# A nanobody against TonB from Paludibaculum

The target is the energy transducer TonB from Paludibaculum.

Target sequence: MRIILPLFALLTWGNAASVQQPCKVGGDVSTPIPIVREEPVYTQAARAARINGTVFLTLVVDETGVPAQIKVERWQLKKKRGGKLVSDPMGLDQAAIGAVGQWRFRPARKDGQLVPVRAKVEITFRQ

Starting nanobody, numbered sequentially along the chain: QVQLVESGGGLVQAGGTLKLSCAASGSTSGISVMAWYRQAPGKQRELVASIIRNGETDYADSVKGRFTISKDNAENTLYLRMNSLKPEDTAVYYCKAYQRGYGNPDEYWGQGTQVTVSS

Predicted complex (target, then binder):
């Protein structure tokens, strides 16, 4: 389980009511740190198909350390070690979202303020 | 559904103390984070303090050392004890809760309680 904090610029399509736009990690913006983690649940379909690998997620960690806007960026899943990548995640994408939605972070800070920030998380499934 | 009701606001002289309460009711199982926000006239709503289920807290620097967030899990009530109040603490204070959902958490807001600090 790895936390990869991207240097990506925050871009938002919608203007939600009054909420601060997420920052980029780096410079004067601190890194959010996971302090409560929940492990994903392997789906029966993926286990039966012997699917293993990693689901890559993007999210916003808000000013209270709560993940939001959790989206699947991609996955690298295989039926066997050394096998070809599969096109059907067999529900592991949703399982990853479900787990990370339960995570909590120590929020990012900028100039003494708790601020939302963009982050990436990798979720690995192994049998 | 979660419903949040704040109370305990009022008028207080600078240097004074207030204790805000936020009662959570409804389907309150799975509340993982609670927080206090405030909004002064003409300003954006800002986070004041937060507390997660395991008891860890975070504070905005402007209130650290003066304000204390706490939670009574038996009564599903969030508190904010505000000491050494200043006129710049004048705002409507809002309670917020995040509840465990499927994937992205659900969020709920209270209606707010007014705090006015006179000089």
């Amino acid at each position: 389980m790895r936390i990869i904090l991207p240097l990506f610029a925050l871009l938002t399509w919608g203007n939600a009511a009054s909420v601060q736009q997420p920052c980029k990690v780096g410079g004067d913006v601190s890194t959010p740190i996971p302090i409560v983690r929940e492990e994903p649940v392997y789906t029966q379909a993926a286990r039966a198909a012997r699917i293993n690998g990693t689901v890559f997620l993007t999210l916003v960690v808000d000013e209270t350390g709560v993940p939001a806007q959790i989206k699947v960026e991609r996955w690298q899943l295989k039926k066997k070690r050394g096998g070809k990548l599969v096109s059907d995640p067999m529900g592991l994408d949703q399982a990853a979202i479900g787990a990370v939605g339960q995570w909590r972070f120590r929020p990012a800070r900028k100039d003494g303020q708790l601020v939302p920030v963009r982050a990436k998380v990798e979720i690995t499934f192994r049998q | 559904q979660v419903q949040l009701v704040e109370s305990g606001g009022g008028l207080v002289q600078a240097g004074g103390t207030l204790k805000l309460s936020c009662a959570a009711s409804g389907s309150t199982s799975g509340i993982s984070v609670m927080a206090w926000y405030r909004q002064a006239p003409g300003k954006q709503r800002e986070l004041v303090a937060s507390i997660i289920r395991n008891g860890e807290t975070d504070y905005a620097d402007s209130v650290k050392g003066r304000f204390t967030i706490s939670k009574d899990n038996a009564e599903n009530t969030l508190y904010l004890r505000m000491n050494s109040l200043k006129p710049e603490d004048t705002a409507v204070y809002y309670c917020k809760a995040y509840q465990r959902g499927y994937g992205n958490p659900d969020e709920y807001w209270g209606q707010g309680t007014q705090v006015t600090v006179s000089s």

Every structure and binding outcome here is a computed prediction, and none has been measured.

Round 1. Y98E, in CDR3, is estimated to bind far more weakly than the starting design. The tyrosine hydrogen-bonds to target D62 and packs against target V66, whereas with glutamate the model cannot settle on a complex. A likely reason is that a carboxylate sits badly between an acidic neighbour and a hydrophobic one.

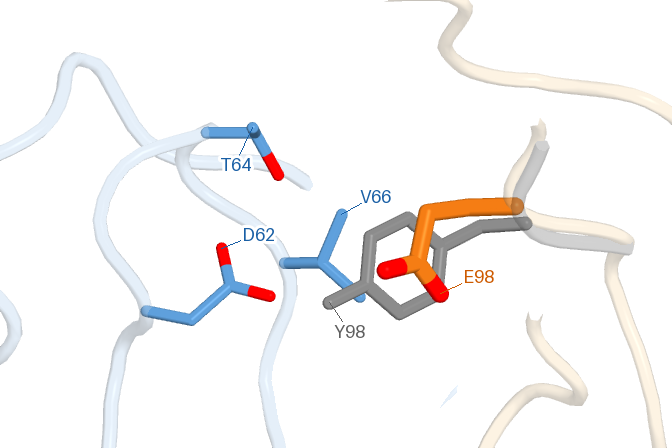
Y98E is shown with target D62, T64 and V66, with the old side chain in gray, the new one in orange and target residues in blue. Dashes in these pictures mark polar contacts in a single prediction; the description keeps to bonds found in a majority of the models.

Round 2. For S50M, in CDR2, the prediction is unfavorable. The serine rests against target T64, and the methionine variant has no reliable placement. There may be too little room here for a long side chain, so the starting design stays.

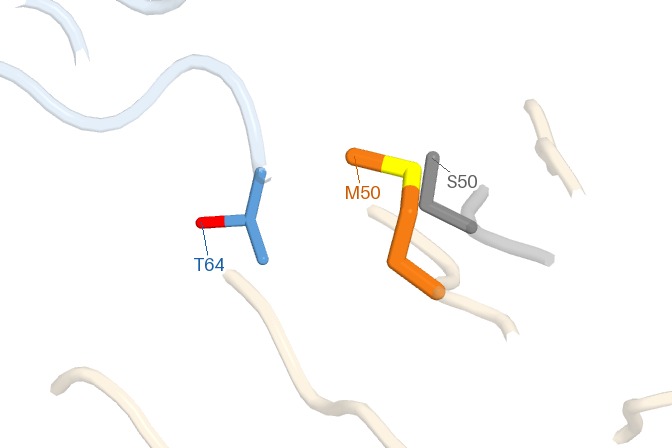
S50M is shown with target T64.

Round 3. R100Q and N104E, both in CDR3, give a predicted gain in affinity. Binder position 100 gives up its salt bridge to target E38 and its hydrogen bond to target Q102, but the glutamine still packs on Q102 and hydrogen-bonds to target R104 and the backbone of target G101. Binder E104 keeps the asparagine's bonds to the target backbone at Q69 and I70 and adds packing on A68 and I70. Binder I52 also reaches target R104. The loop seems to fit more closely, though neither substitution can be credited alone. Both are carried forward.

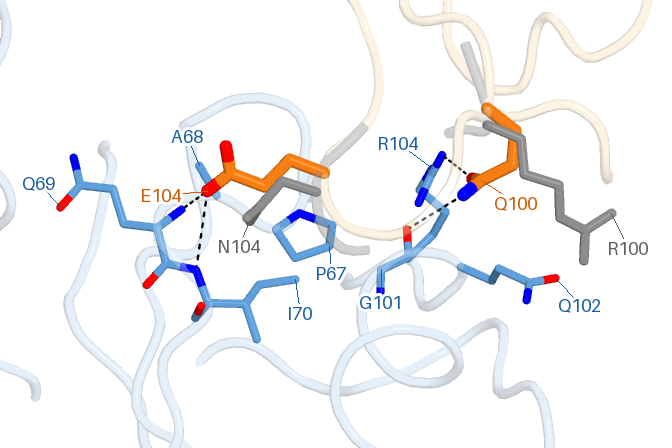
N104E and R100Q are shown with target P67, A68, Q69, I70, G101, Q102 and R104.

Round 4. With Q100W and E104N, the computed change in binding is a decrease from the best design so far. The tryptophan only grazes target E38, Q102 and R104, making none of the glutamine's hydrogen bonds. The restored asparagine holds just the backbone of target Q69, and binder I52 loses target R104. Both ends of this CDR3 segment appear to loosen, and the pair is dropped.

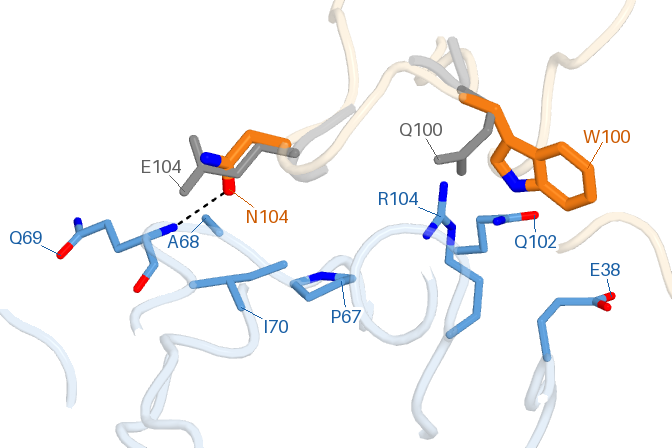
E104N and Q100W are shown with target E38, P67, A68, Q69, I70, Q102 and R104.

Round 5. E56H in CDR2 with P105L in CDR3 has an estimated affinity close to that of the best design so far. Histidine keeps the packing on target I35 but loses the salt bridge to target R106, while leucine lies against target V66 as proline does. Binder Y37, I52 and D58 also lose contacts, with target T64, R104 and R109 respectively. The contacts do not explain why these losses cost so little. Neither substitution is kept.

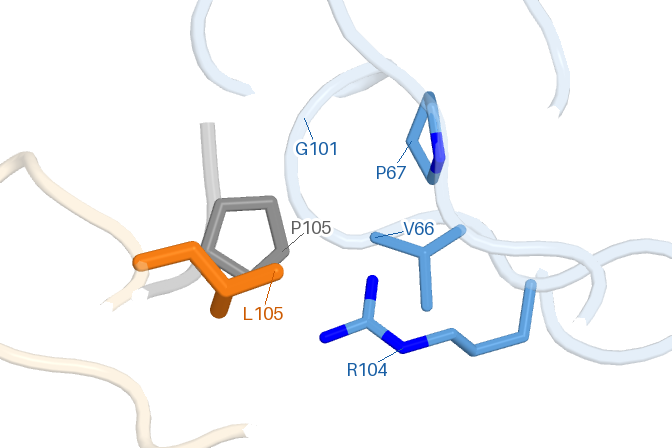
P105L is shown with target V66, P67, G101 and R104.

Round 6. The prediction for N54D, in CDR2, is neutral. The asparagine only brushes target I35 and V36, and the aspartate only V36, so the position probably lies too near the rim for its charge to matter. Binder I52 slips off target R104 and binder E56 off target I35, at no evident cost. The best design so far is unchanged.

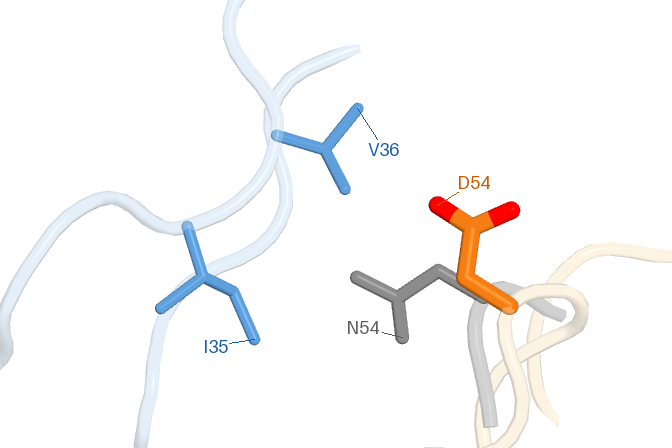
N54D is shown with target I35 and V36.

Round 7. V33P, in CDR1, brings a large predicted loss of affinity. The valine packs against both target V66 and R104, and with proline no dependable binding mode emerges. Proline changes the shape of the side chain, removes a backbone NH and restricts the main chain, any of which could upset this packing. Valine stays.

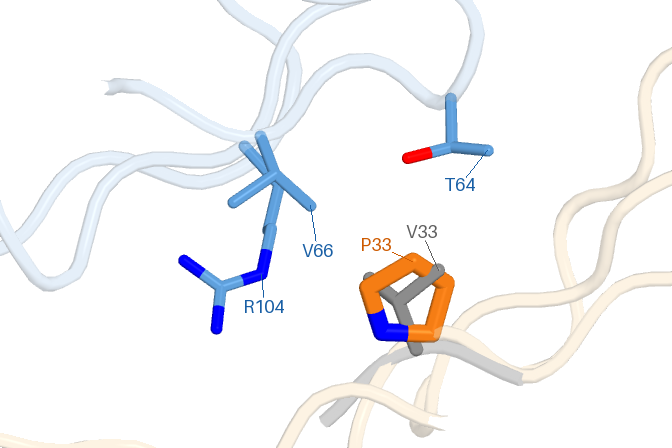
V33P is shown with target T64, V66 and R104.

Round 8. With G103S, in CDR3, computed binding increases. The glycine makes only glancing contact with target I97 and G101. The serine packs on target I70 and forms main-chain hydrogen bonds with the backbone of Q69 and I70. Its neighbours engage too: binder G101 hydrogen-bonds through its backbone to target Q102, and binder Y102 packs on the target helix at Q94 and I97. Replacing a flexible glycine plausibly steadies the loop. That seems to outweigh the loss of hydrogen bonds from binder D61 to target G112 and from binder Q100 to target R104, and of binder E104's packing on target A68. G103S is carried forward.

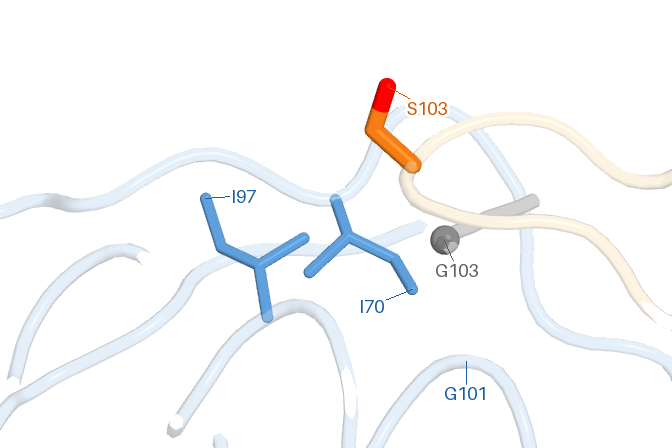
G103S is shown with target I70, I97 and G101.

Round 9. D58T in CDR2 with Y98F in CDR3 is estimated to bind about as well as the best design so far. Threonine gives up the salt bridge to target R109, keeps target P107 and adds packing on target L114. Phenylalanine stays against target T64 and V66 but lacks the hydroxyl that bonds to D62. Either those polar contacts are worth little or the effects cancel. The pair is not adopted.

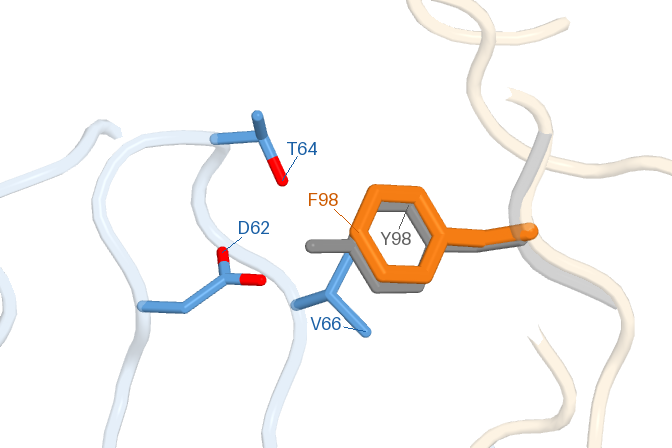
Y98F is shown with target D62, T64 and V66.

Round 10. For D58N, the prediction is favorable. Like threonine, asparagine trades the salt bridge to target R109 for packing on L114 alongside P107. Binder R53 also gains a salt bridge to target E38. A small neutral side chain may sit more comfortably than a carboxylate against proline and leucine, although the new contact at binder R53 could contribute. D58N is kept.

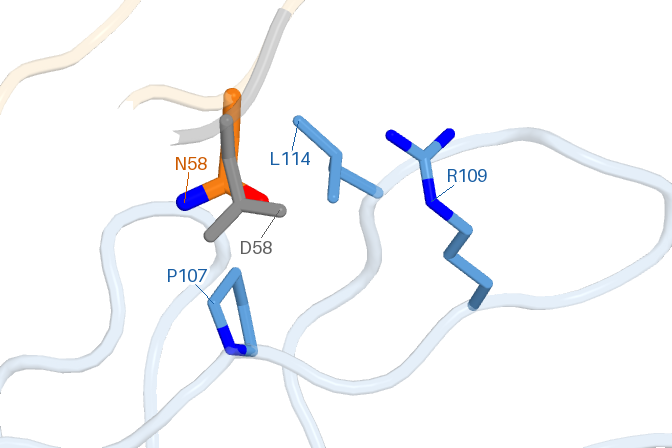
D58N is shown with target P107, R109 and L114.

Round 11. S32K in CDR1, S50E in CDR2, and K96A and Y98A in CDR3 together give a large predicted loss, and the model finds no convincing complex. Beforehand, binder S32 hydrogen-bonds to and packs on target R104, binder S50 rests on target T64, and binder Y98 touches target D62, T64 and V66. Binder K96 has no steady partner. Lysine beside an arginine may be repelled, and glutamate may crowd position 50 as methionine seems to, but the blame cannot be divided. All four are dropped.

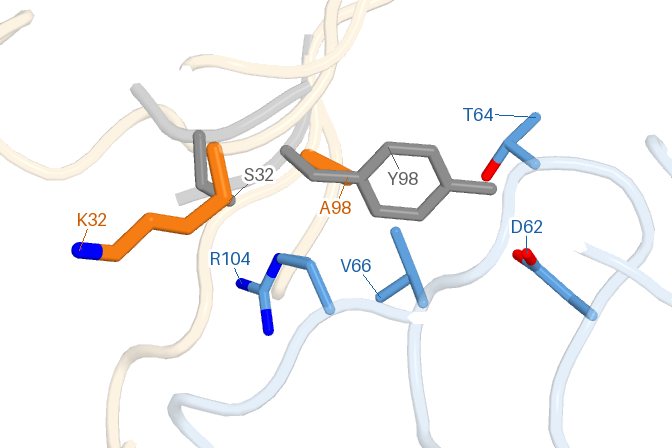
Y98A and S32K are shown with target D62, T64, V66 and R104, with the variant laid onto the earlier design's pose.

Round 12. With I52F, N58L and Y59D in CDR2 and S103E in CDR3, computed binding decreases sharply. Binder F52 keeps target I35 but loses R104, and binder L58 keeps target P107 but loses L114. Binder D59 no longer makes the backbone hydrogen bond to target R109. Binder E103 retains the main-chain pairing with target Q69 and I70, without the packing on I70. Binder V33, R53 and N54 also lose their hold on target R104, E38 and V36 respectively. The damage is spread too widely to assign to one substitution, and none is kept.

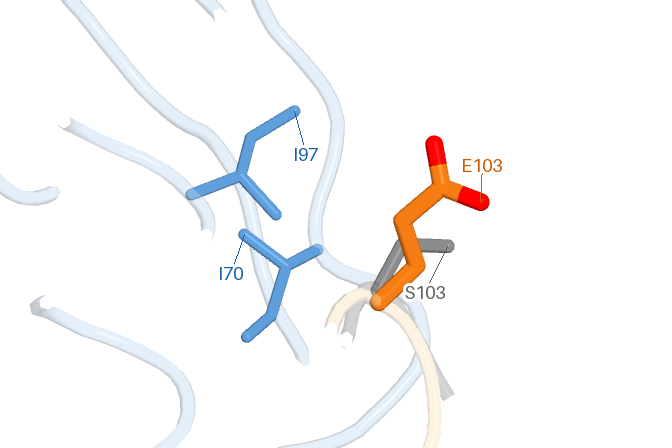
S103E is shown with target I70 and I97.

Round 13. I52F alone is estimated to bind more weakly than the best design so far. Isoleucine spans target I35 and R104, while the ring here packs on I35, T64 and F105. Binder Q100 gains a hydrogen bond to target Q102, but binder R53 and N54 again let go of target E38 and V36. The bulkier residue probably displaces the CDR2 tip, which would account for part of the previous round's larger loss. Isoleucine stays.

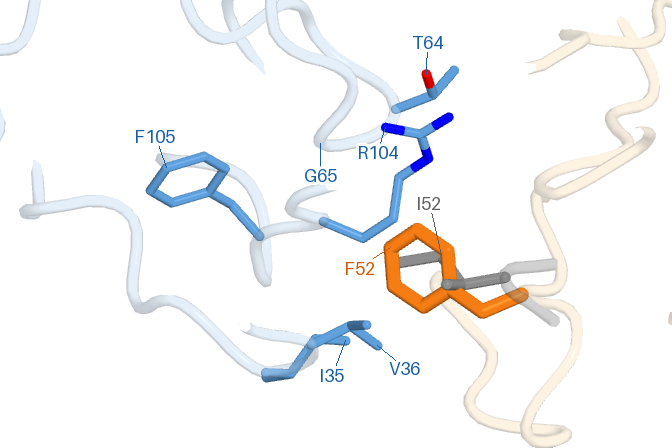
I52F is shown with target I35, V36, T64, G65, R104 and F105.

Round 14. For R53V, N54D and T57A in CDR2 with Y98S in CDR3, the prediction is favorable. Binder position 53 loses its salt bridge to target E38, position 54 loses its packing on target V36, and position 57 has no steady contact before or after. Binder S98 still touches target V66, but no longer D62 or T64. Binder E107 even comes close to the like-charged target D62. The contacts do not explain the gain, and no one substitution can claim it. In this setting, at least, position 98 needs neither a ring nor a bond to D62. All four are carried forward.

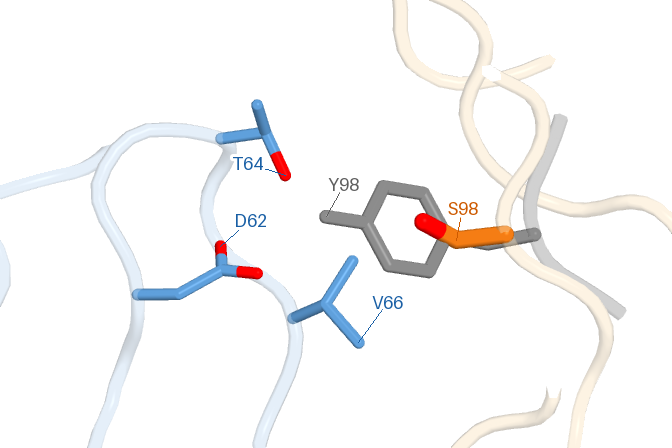
Y98S is shown with target D62, T64 and V66.

Round 15. Q100S and Y102Q, in CDR3, give essentially no predicted change in affinity. Binder S100 hydrogen-bonds to target Q102, where the glutamine packs. The binder's Y102 lies along target Q94, I97 and G98 and bonds to the Q94 backbone, whereas its replacement only skims the helix. Binder D61 regains its backbone bond with target G112, and binder S98 leaves target V66. The new hydrogen bonds may offset the lost packing. Neither substitution is adopted.

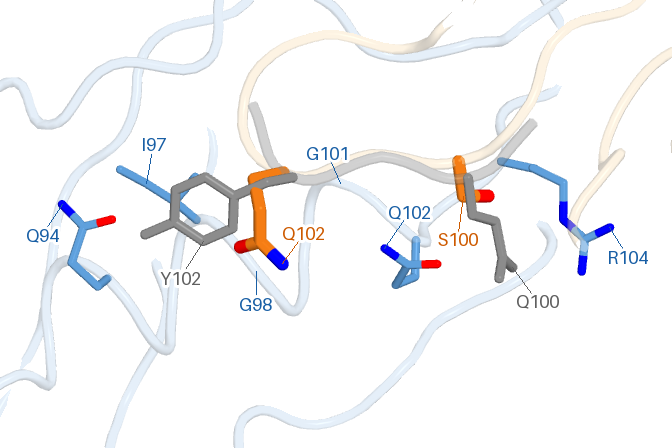
Y102Q and Q100S are shown with target Q94, I97, G98, G101, Q102 and R104.

Round 16. With V33D, computed binding decreases sharply. The valine's packing on target V66 and R104 gives way to a complex the model cannot place with confidence. Aspartate might seem a good partner for the arginine, but it would presumably bury a charge against V66. Taken with the proline result, this suggests that the site depends on valine's compact, branched hydrophobic shape, and valine is retained.

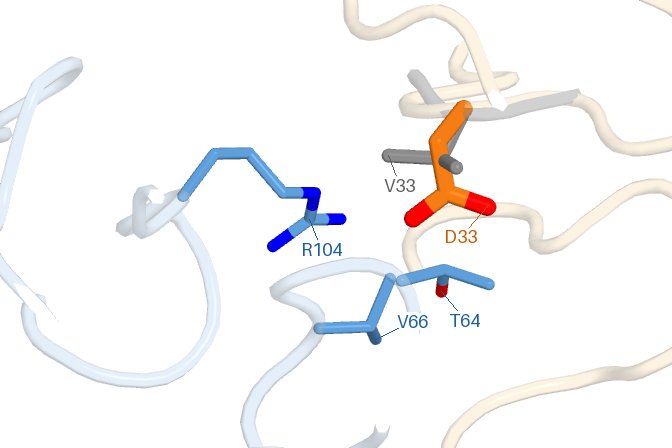
V33D is shown with target T64, V66 and R104, with the variant laid onto the earlier design's pose.

The best design overall comes from round 14 and carries R53V, N54D, T57A, D58N, Y98S, R100Q, G103S and N104E. Its interface is modelled with confidence, and it is predicted to bind far better than the starting nanobody.

Final sequence: QVQLVESGGGLVQAGGTLKLSCAASGSTSGISVMAWYRQAPGKQRELVASIIVDGEANYADSVKGRFTISKDNAENTLYLRMNSLKPEDTAVYYCKASQQGYSEPDEYWGQGTQVTVSS

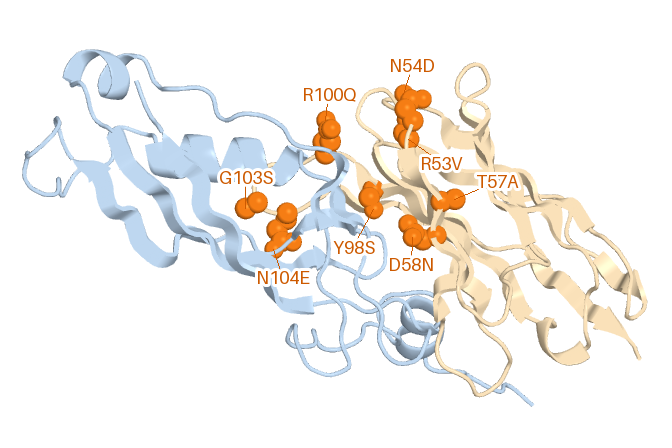
The whole final complex is shown with the target in pale blue, the binder in pale orange and the side chains that differ from the start as orange spheres.

The predictions favor compact side chains against target I35, T64, V66 and R104: valine at binder position 33, serine at 50 and isoleucine at 52, with S32 hydrogen-bonding to the arginine. On the CDR2 flank they favor a small neutral residue at binder 58, best seen with asparagine, against target P107 and L114. Around it, binder Y37 and L47 meet target E63, binder Y59 and D61 hold target R109, and binder E56 pairs with target R106, although these framework contacts are untested by substitution and the R106 bridge appears dispensable.

In CDR3, the predictions favor serine at 103, pairing with the target backbone at Q69 and I70, together with glutamine at 100 and glutamate at 104. Binder Y102 covers the target helix, though it can be replaced in combination with Q100S. Position 98, beside target D62 and V66, accepts tyrosine, phenylalanine or serine in the settings tried.

The modelled results argue against proline or aspartate at binder 33, long side chains at 50, phenylalanine at 52 and glutamate at 98. They also give little reason to chase salt bridges, since contacts of that kind with target E38 and R109 are given up in rounds where predicted binding improves.